# Shaping a minibinder for a sugar N-acetyltransferase

The target was UDP-4-amino-4,6-dideoxy-N-acetyl-beta-L-altrosamine N-acetyltransferase from Pseudomonadota.

Target sequence: MLTSKRIRLRAIEEQDLEIMAKWRSDPSVYEYFYEYLPISVRQQKNWYERQLSDSSEINFIVADKANEPVGTVSIYHIDRRNRKAEWGRLIIGDPKARAGGIGAEIEALVLEYAFEHLNIHKLYCEVLVENRSVVELHKKFGFRQEGVLSEHAFKAGKYVDVAALAMLDHEYKVQRESGRLASVFARMNAD

Starting minibinder: GMKAAQDQVIAAVANAGTSPAIKKIVAELKKVDFNKMTVPQIYDVLAKLLDLLGDPKLYDKLEDQAVDIIQKQLKKNLEEAKKKNQ

Every structure and outcome here was predicted by a model, and none was checked by experiment.

## Round 1: Y43F

We began on binder helix 3, where Y43 lay against target S178, A182 and S183 and hydrogen-bonded to the S178 backbone. Y43F was predicted to bind more weakly than the starting design, our first reference. Phenylalanine kept the packing but lost the hydrogen bond, suggesting that the hydroxyl mattered.

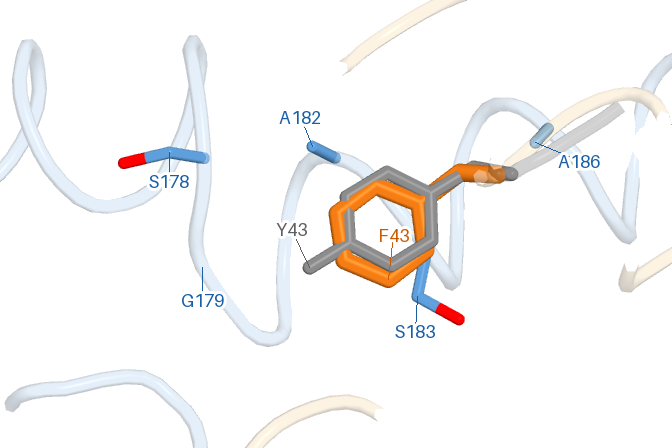
Y43F near target S178, A182 and S183, with the old side chain gray, the new one orange and target residues blue. These views use one predicted model apiece and draw its polar contacts as dashes; only those that persist from model to model count as bonds in the text.

## Round 2: E63D

On helix 4, E63D shortened a glutamate that formed salt bridges with target R180 and R187 and a hydrogen bond with S183. Predicted affinity was far lower. The variant could not be placed reliably, perhaps because aspartate reached these partners less easily.

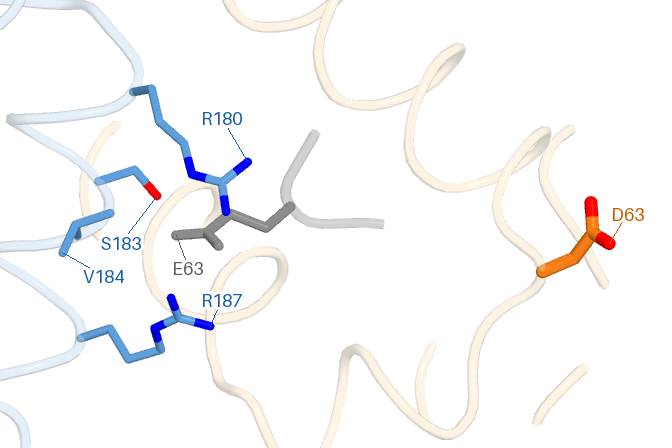
E63D overlaid on the reference pose, beside target R180, S183 and R187.

## Round 3: Y59W

Y59W enlarged a helix 4 ring that rested on target R187. The mutation was predicted to weaken binding. Tryptophan still met R187, but binder D60 lost its salt bridge to that arginine, so the bulkier ring may have disturbed its surroundings.

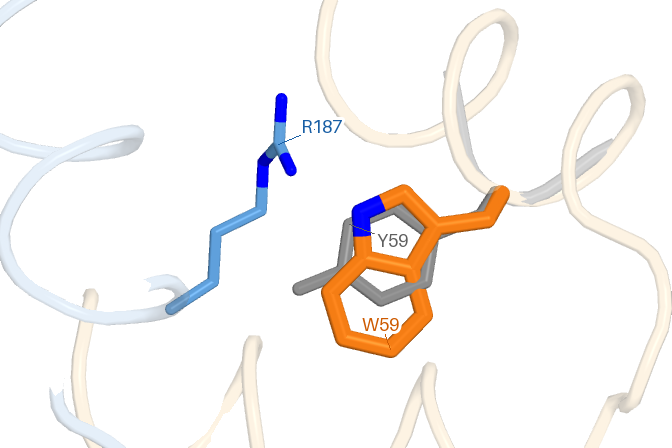
Y59W beside target R187.

## Round 4: V9I/D44T/P56E

Next came V9I/D44T/P56E, on helices 1, 3 and 4 respectively. V9 and P56 had no lasting target contact, and D44 only grazed target A186.

The combination was predicted to bind more tightly and became the reference. I9 stayed off the interface, T44 still grazed A186, and E56 brushed target A99, G100 and G101, while binder A47 lost its packing against A186. These contacts did not explain the gain, and no single mutation could be credited.

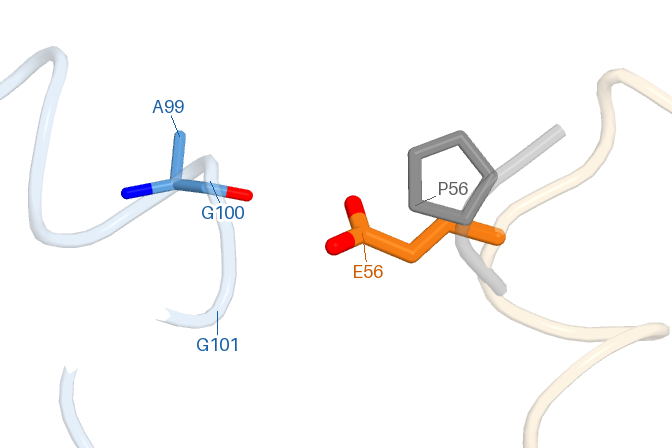
P56E near target A99, G100 and G101.

## Round 5: V39A

V39A trimmed a helix 3 side chain that leaned on target loop residue S178. Predicted affinity was essentially unchanged, and the reference stood. Alanine still reached S178, and some lost packing by binder E63 and Q71 apparently cost little.

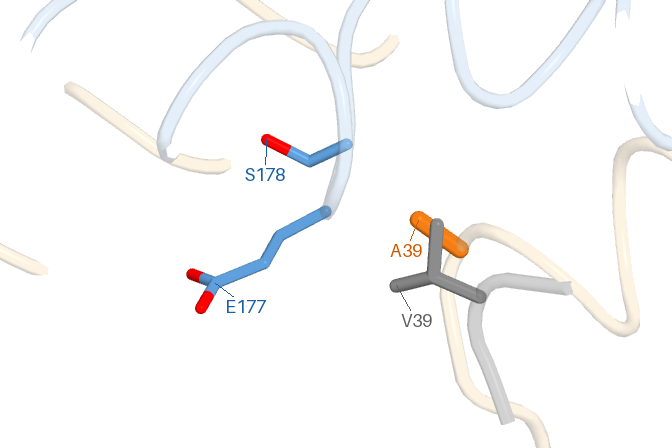
V39A beside target E177 and S178.

## Round 6: E56Y/E63Y/Q71S

E56Y/E63Y/Q71S ran along helix 4. E56 had skimmed target A99 to G101, E63 had engaged R180, S183 and R187, and Q71 had covered S178 and G179. This variant was far inferior by the score and had no dependable binding pose. A bulky ring at 63 may have broken the polar network, though that mutation was not isolated.

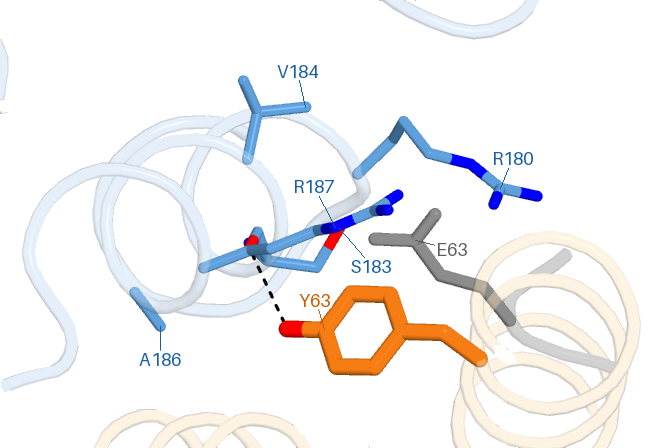
E63Y among target R180, S183 and R187.

## Round 7: Y43S/Q71L

Y43S/Q71L changed two neighbours of target S178: the tyrosine bonded to its backbone and the glutamine packed against it. The pair was predicted to weaken binding greatly. No convincing complex emerged. Serine was probably too small to replace the ring, although leucine may also have contributed.

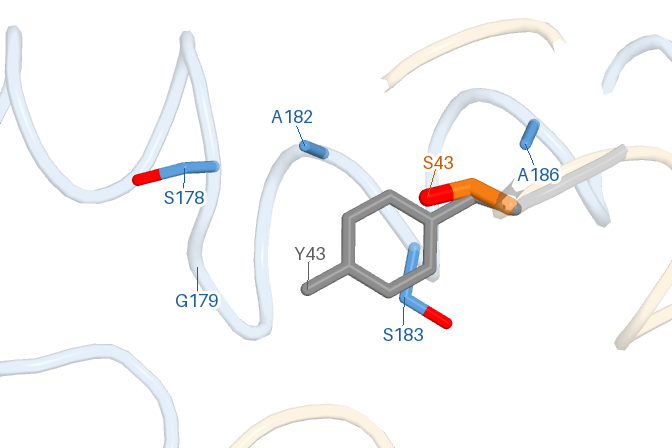
Y43S overlaid on the reference pose, near target S178, A182 and S183.

## Round 8: Y43R

Y43R put a flexible, charged side chain where tyrosine had covered target S178, A182 and S183. Predicted affinity was much lower, and the binder's placement became uncertain. Arginine plausibly matched the ring's packing poorly while bringing positive charge near target R180.

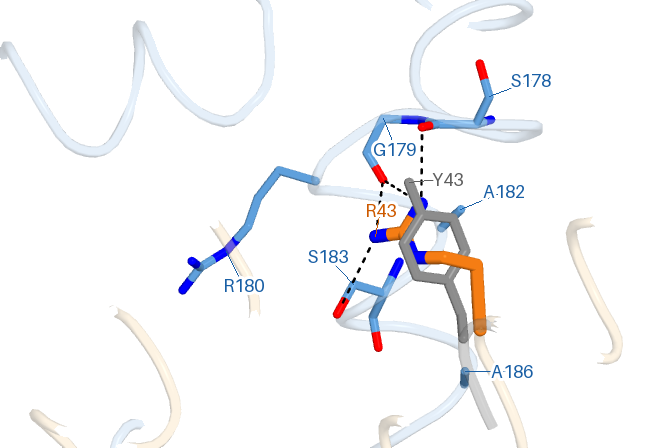
Y43R near target S178, R180, A182 and S183.

## Round 9: Y43F/E63D

Y43F/E63D combined two earlier mutations, altering the partner of the target's S178 backbone and the glutamate spanning R180, S183 and R187. The result was far inferior by the score.

F43 packed without its hydrogen bond. D63 kept polar bonds to target R180 and S183 but lost its packing and the R187 salt bridge, and binder Q71 slipped off target S178. Each mutation had hurt alone, so both probably contributed.

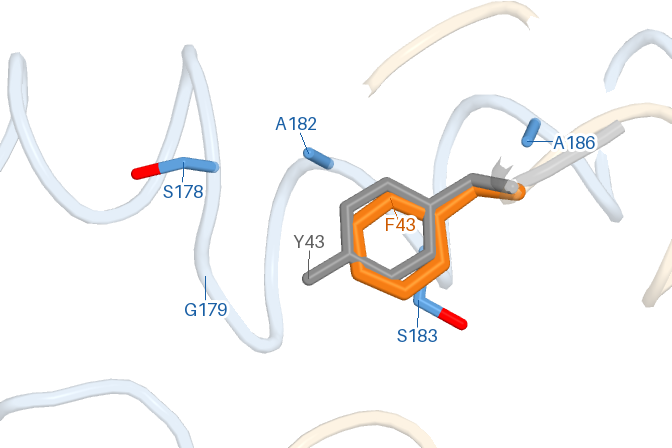
Y43F beside target S178, A182 and S183.

## Round 10: E56I/D60W/Q71L

E56I/D60W/Q71L made helix 4 more hydrophobic. In the reference, D60 paired with target K140 and R180, E56 brushed A99 to G101, and Q71 lay on S178 and G179.

The variant was predicted to bind far more weakly. W60 settled on target G100 and G101, I56 found no stable partner, and L71 retained only G179. Binder E63 and V67 also lost packing. The new nonpolar contact seemed a poor exchange for salt bridges.

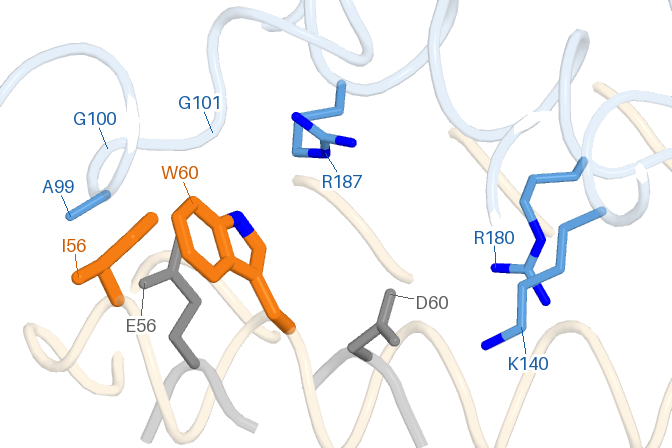
D60W and E56I with target G100, G101, K140 and R180.

## Round 11: V39I/L50F

V39I/L50F enlarged two helix 3 residues, of which V39 touched target S178 and L50 had no regular target partner. The pair was predicted to strengthen binding and was carried into the reference. I39 still touched S178, and F50 remained off the interface. Better packing at the loop or within the binder was possible, but the contacts left the cause open.

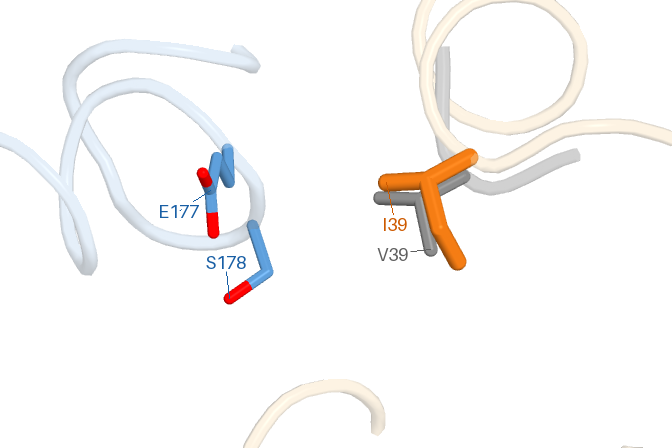
V39I beside target E177 and S178.

## Round 12: Y43W/T44F/D60E

Before Y43W/T44F/D60E, Y43 held the target's S178 backbone, T44 grazed A186, and D60 now paired only with R180. Predicted affinity was far lower afterwards.

W43 kept target A182 and S183 but lost S178, F44 reached A190, and E60 had no persistent contact. Binder D64 also stopped packing against target K140. The lost polar bonds likely outweighed any added packing.

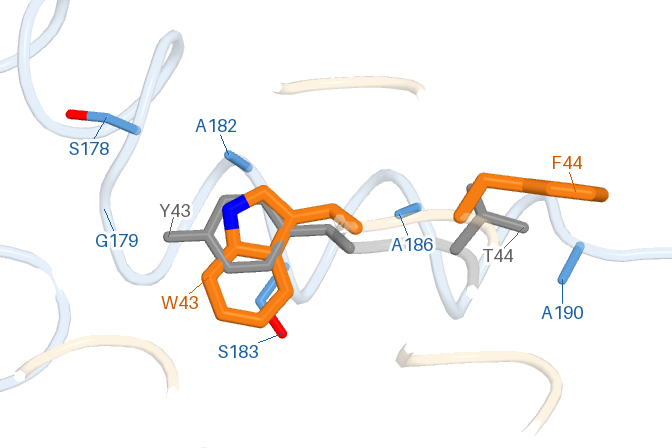
Y43W and T44F with target S178, A182, S183 and A190.

## Round 13: E63Q

E63Q removed a charge while preserving length. By now E63 packed against target R180 and S183, with a salt bridge to the first and a hydrogen bond to the second.

The variant was superior by the score and became the reference. Q63 hydrogen-bonded to both residues, and binder K48 gained contact with target A190. Given the aspartate result, reach and hydrogen bonding appeared to matter more here than charge.

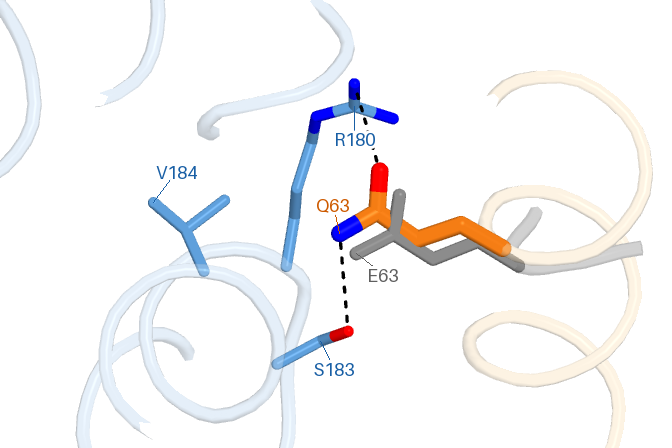
E63Q beside target R180, S183 and V184.

## Round 14: T44F/Y59Q

T44F/Y59Q added a ring where threonine skimmed target A186 and removed one that rested on R187. This was predicted to weaken binding sharply.

F44 met target A190, and Q59 still touched R187. That arginine gained a salt bridge to binder D60 but lost those it now had with binder D51 and E56, while Q63 lost its hydrogen bond to target R180. The rearranged polar network may have caused the decline.

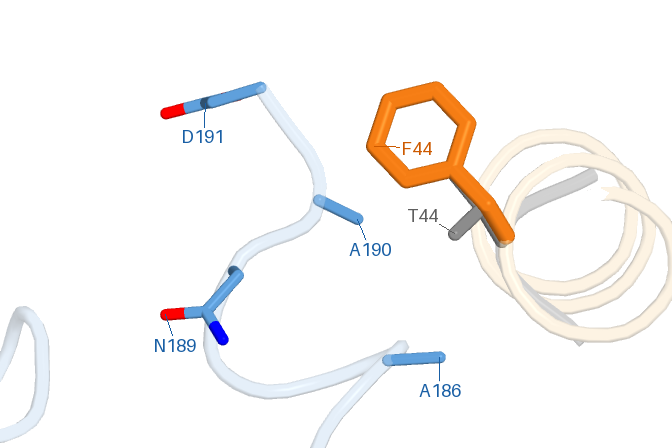
T44F near target A186 and A190.

## Round 15: A47Y/Y59E

A47Y/Y59E replaced residues on helices 3 and 4 that both packed against target R187. The design was predicted to bind much more weakly.

Y47 touched target R187 and A190, but E59 had no steady partner. Binder D51 and E56 lost their R187 salt bridges, and K48 left target A190. Crowding at 47, loss of the ring at 59, or both could have been responsible.

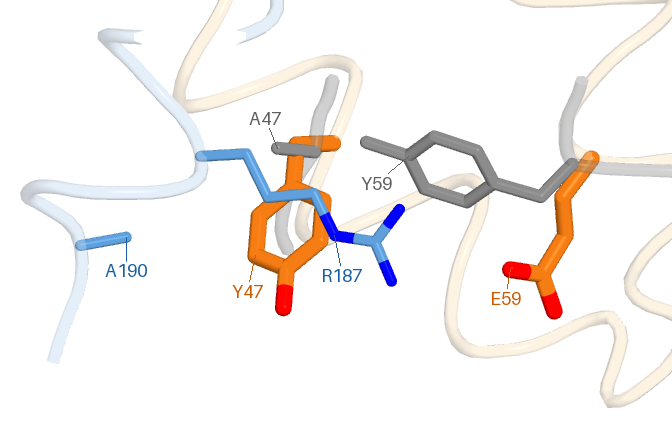
A47Y and Y59E with target R187 and A190.

## Round 16: E56K/Y59F

E56K/Y59F reversed a charge paired with target R187 and took the hydroxyl off the ring beside it. By the score, it was far inferior.

K56 merely brushed target A99, while F59 stayed against R187. Binder K48, Q63 and D64 each lost some packing. The broken salt bridge was a likely cause, though this round could not separate the mutations.

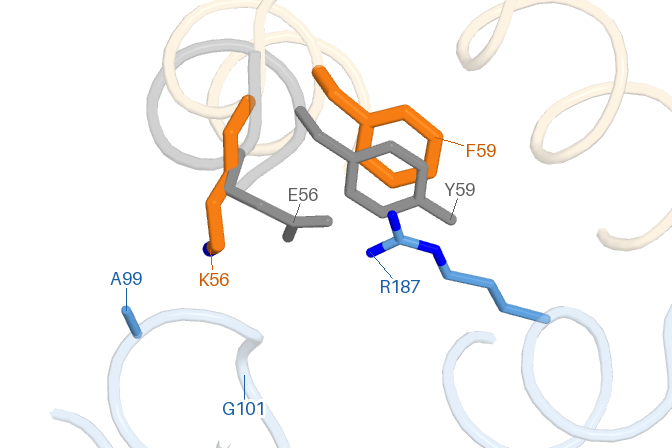
Y59F and E56K near target A99, G101 and R187.

## Round 17: P40N

P40N replaced a helix 3 proline in glancing contact with target A186. Predicted affinity stayed about level, so the reference kept proline. Asparagine touched A186 just as lightly, consistent with a peripheral position.

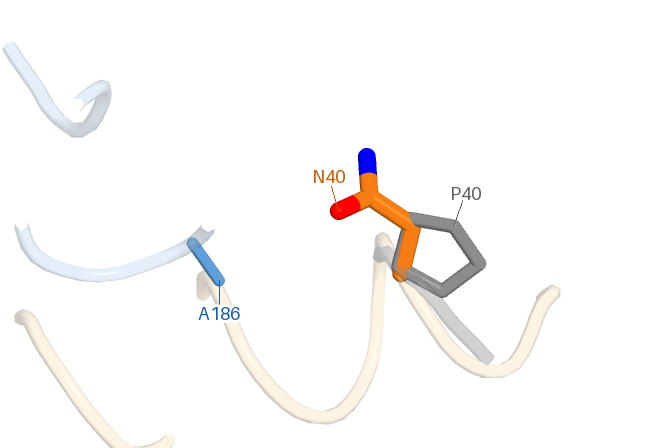
P40N beside target A186.

## Round 18: E56K

E56K alone replaced the helix 4 glutamate that paired with target R187. Predicted affinity was far lower. Lysine made no lasting target contact, and binder Q63 lost packing against target S183, although binder Y59 gained a hydrogen bond to R187. Charge reversal was thus enough for a large loss, probably because this arginine favored an acidic neighbour.

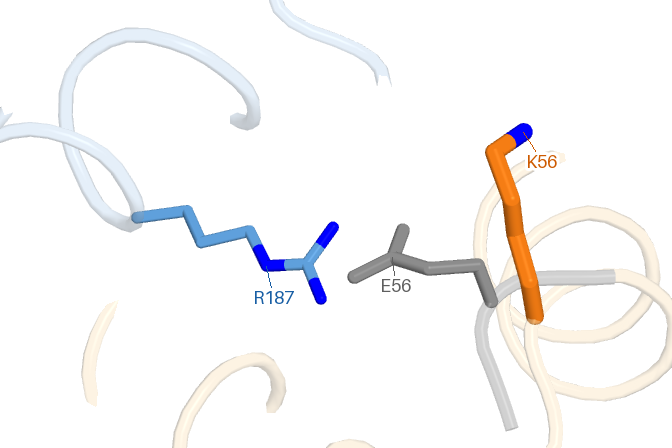
E56K near target R187.

## What the predictions favored

The best design came from round 13 and carried V9I/V39I/D44T/L50F/P56E/E63Q. It was predicted to bind far more tightly than the start, with a confidently modelled interface.

Final sequence: GMKAAQDQIIAAVANAGTSPAIKKIVAELKKVDFNKMTIPQIYTVLAKLFDLLGDEKLYDKLQDQAVDIIQKQLKKNLEEAKKKNQ

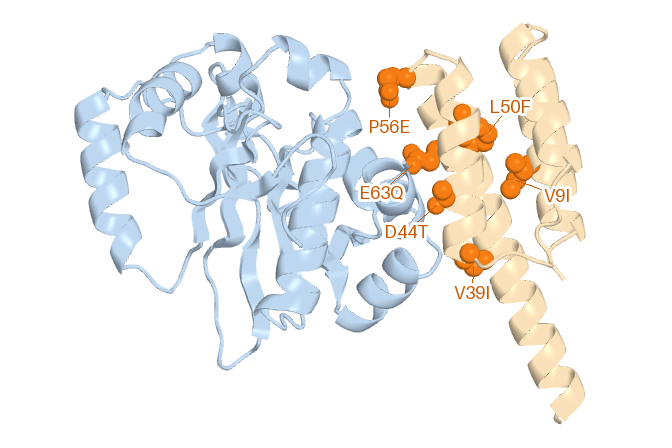
The final complex, with the target pale blue, the binder pale orange and side chains that differ from the start as orange spheres.

Around the target's S178 loop and the helix after it, the predictions favored tyrosine at binder position 43, supplying both a ring and a hydroxyl, with I39, V67 and Q71 packing nearby. At 63 they preferred glutamine, long enough to hydrogen-bond with target R180 and S183.

The target's basic residues were best met by acids: binder D60 and D64 for K140 and R180, and binder D51 and E56 for R187. That arginine also packed against the binder's small A47 and aromatic Y59.

The predictions argued against replacing Y43, shortening residue 63, enlarging Y59 to tryptophan or putting lysine at 56. Combinations that traded polar interface residues for bulky hydrophobic ones also fared poorly, whereas positions 39 and 40 tolerated the mutations tried.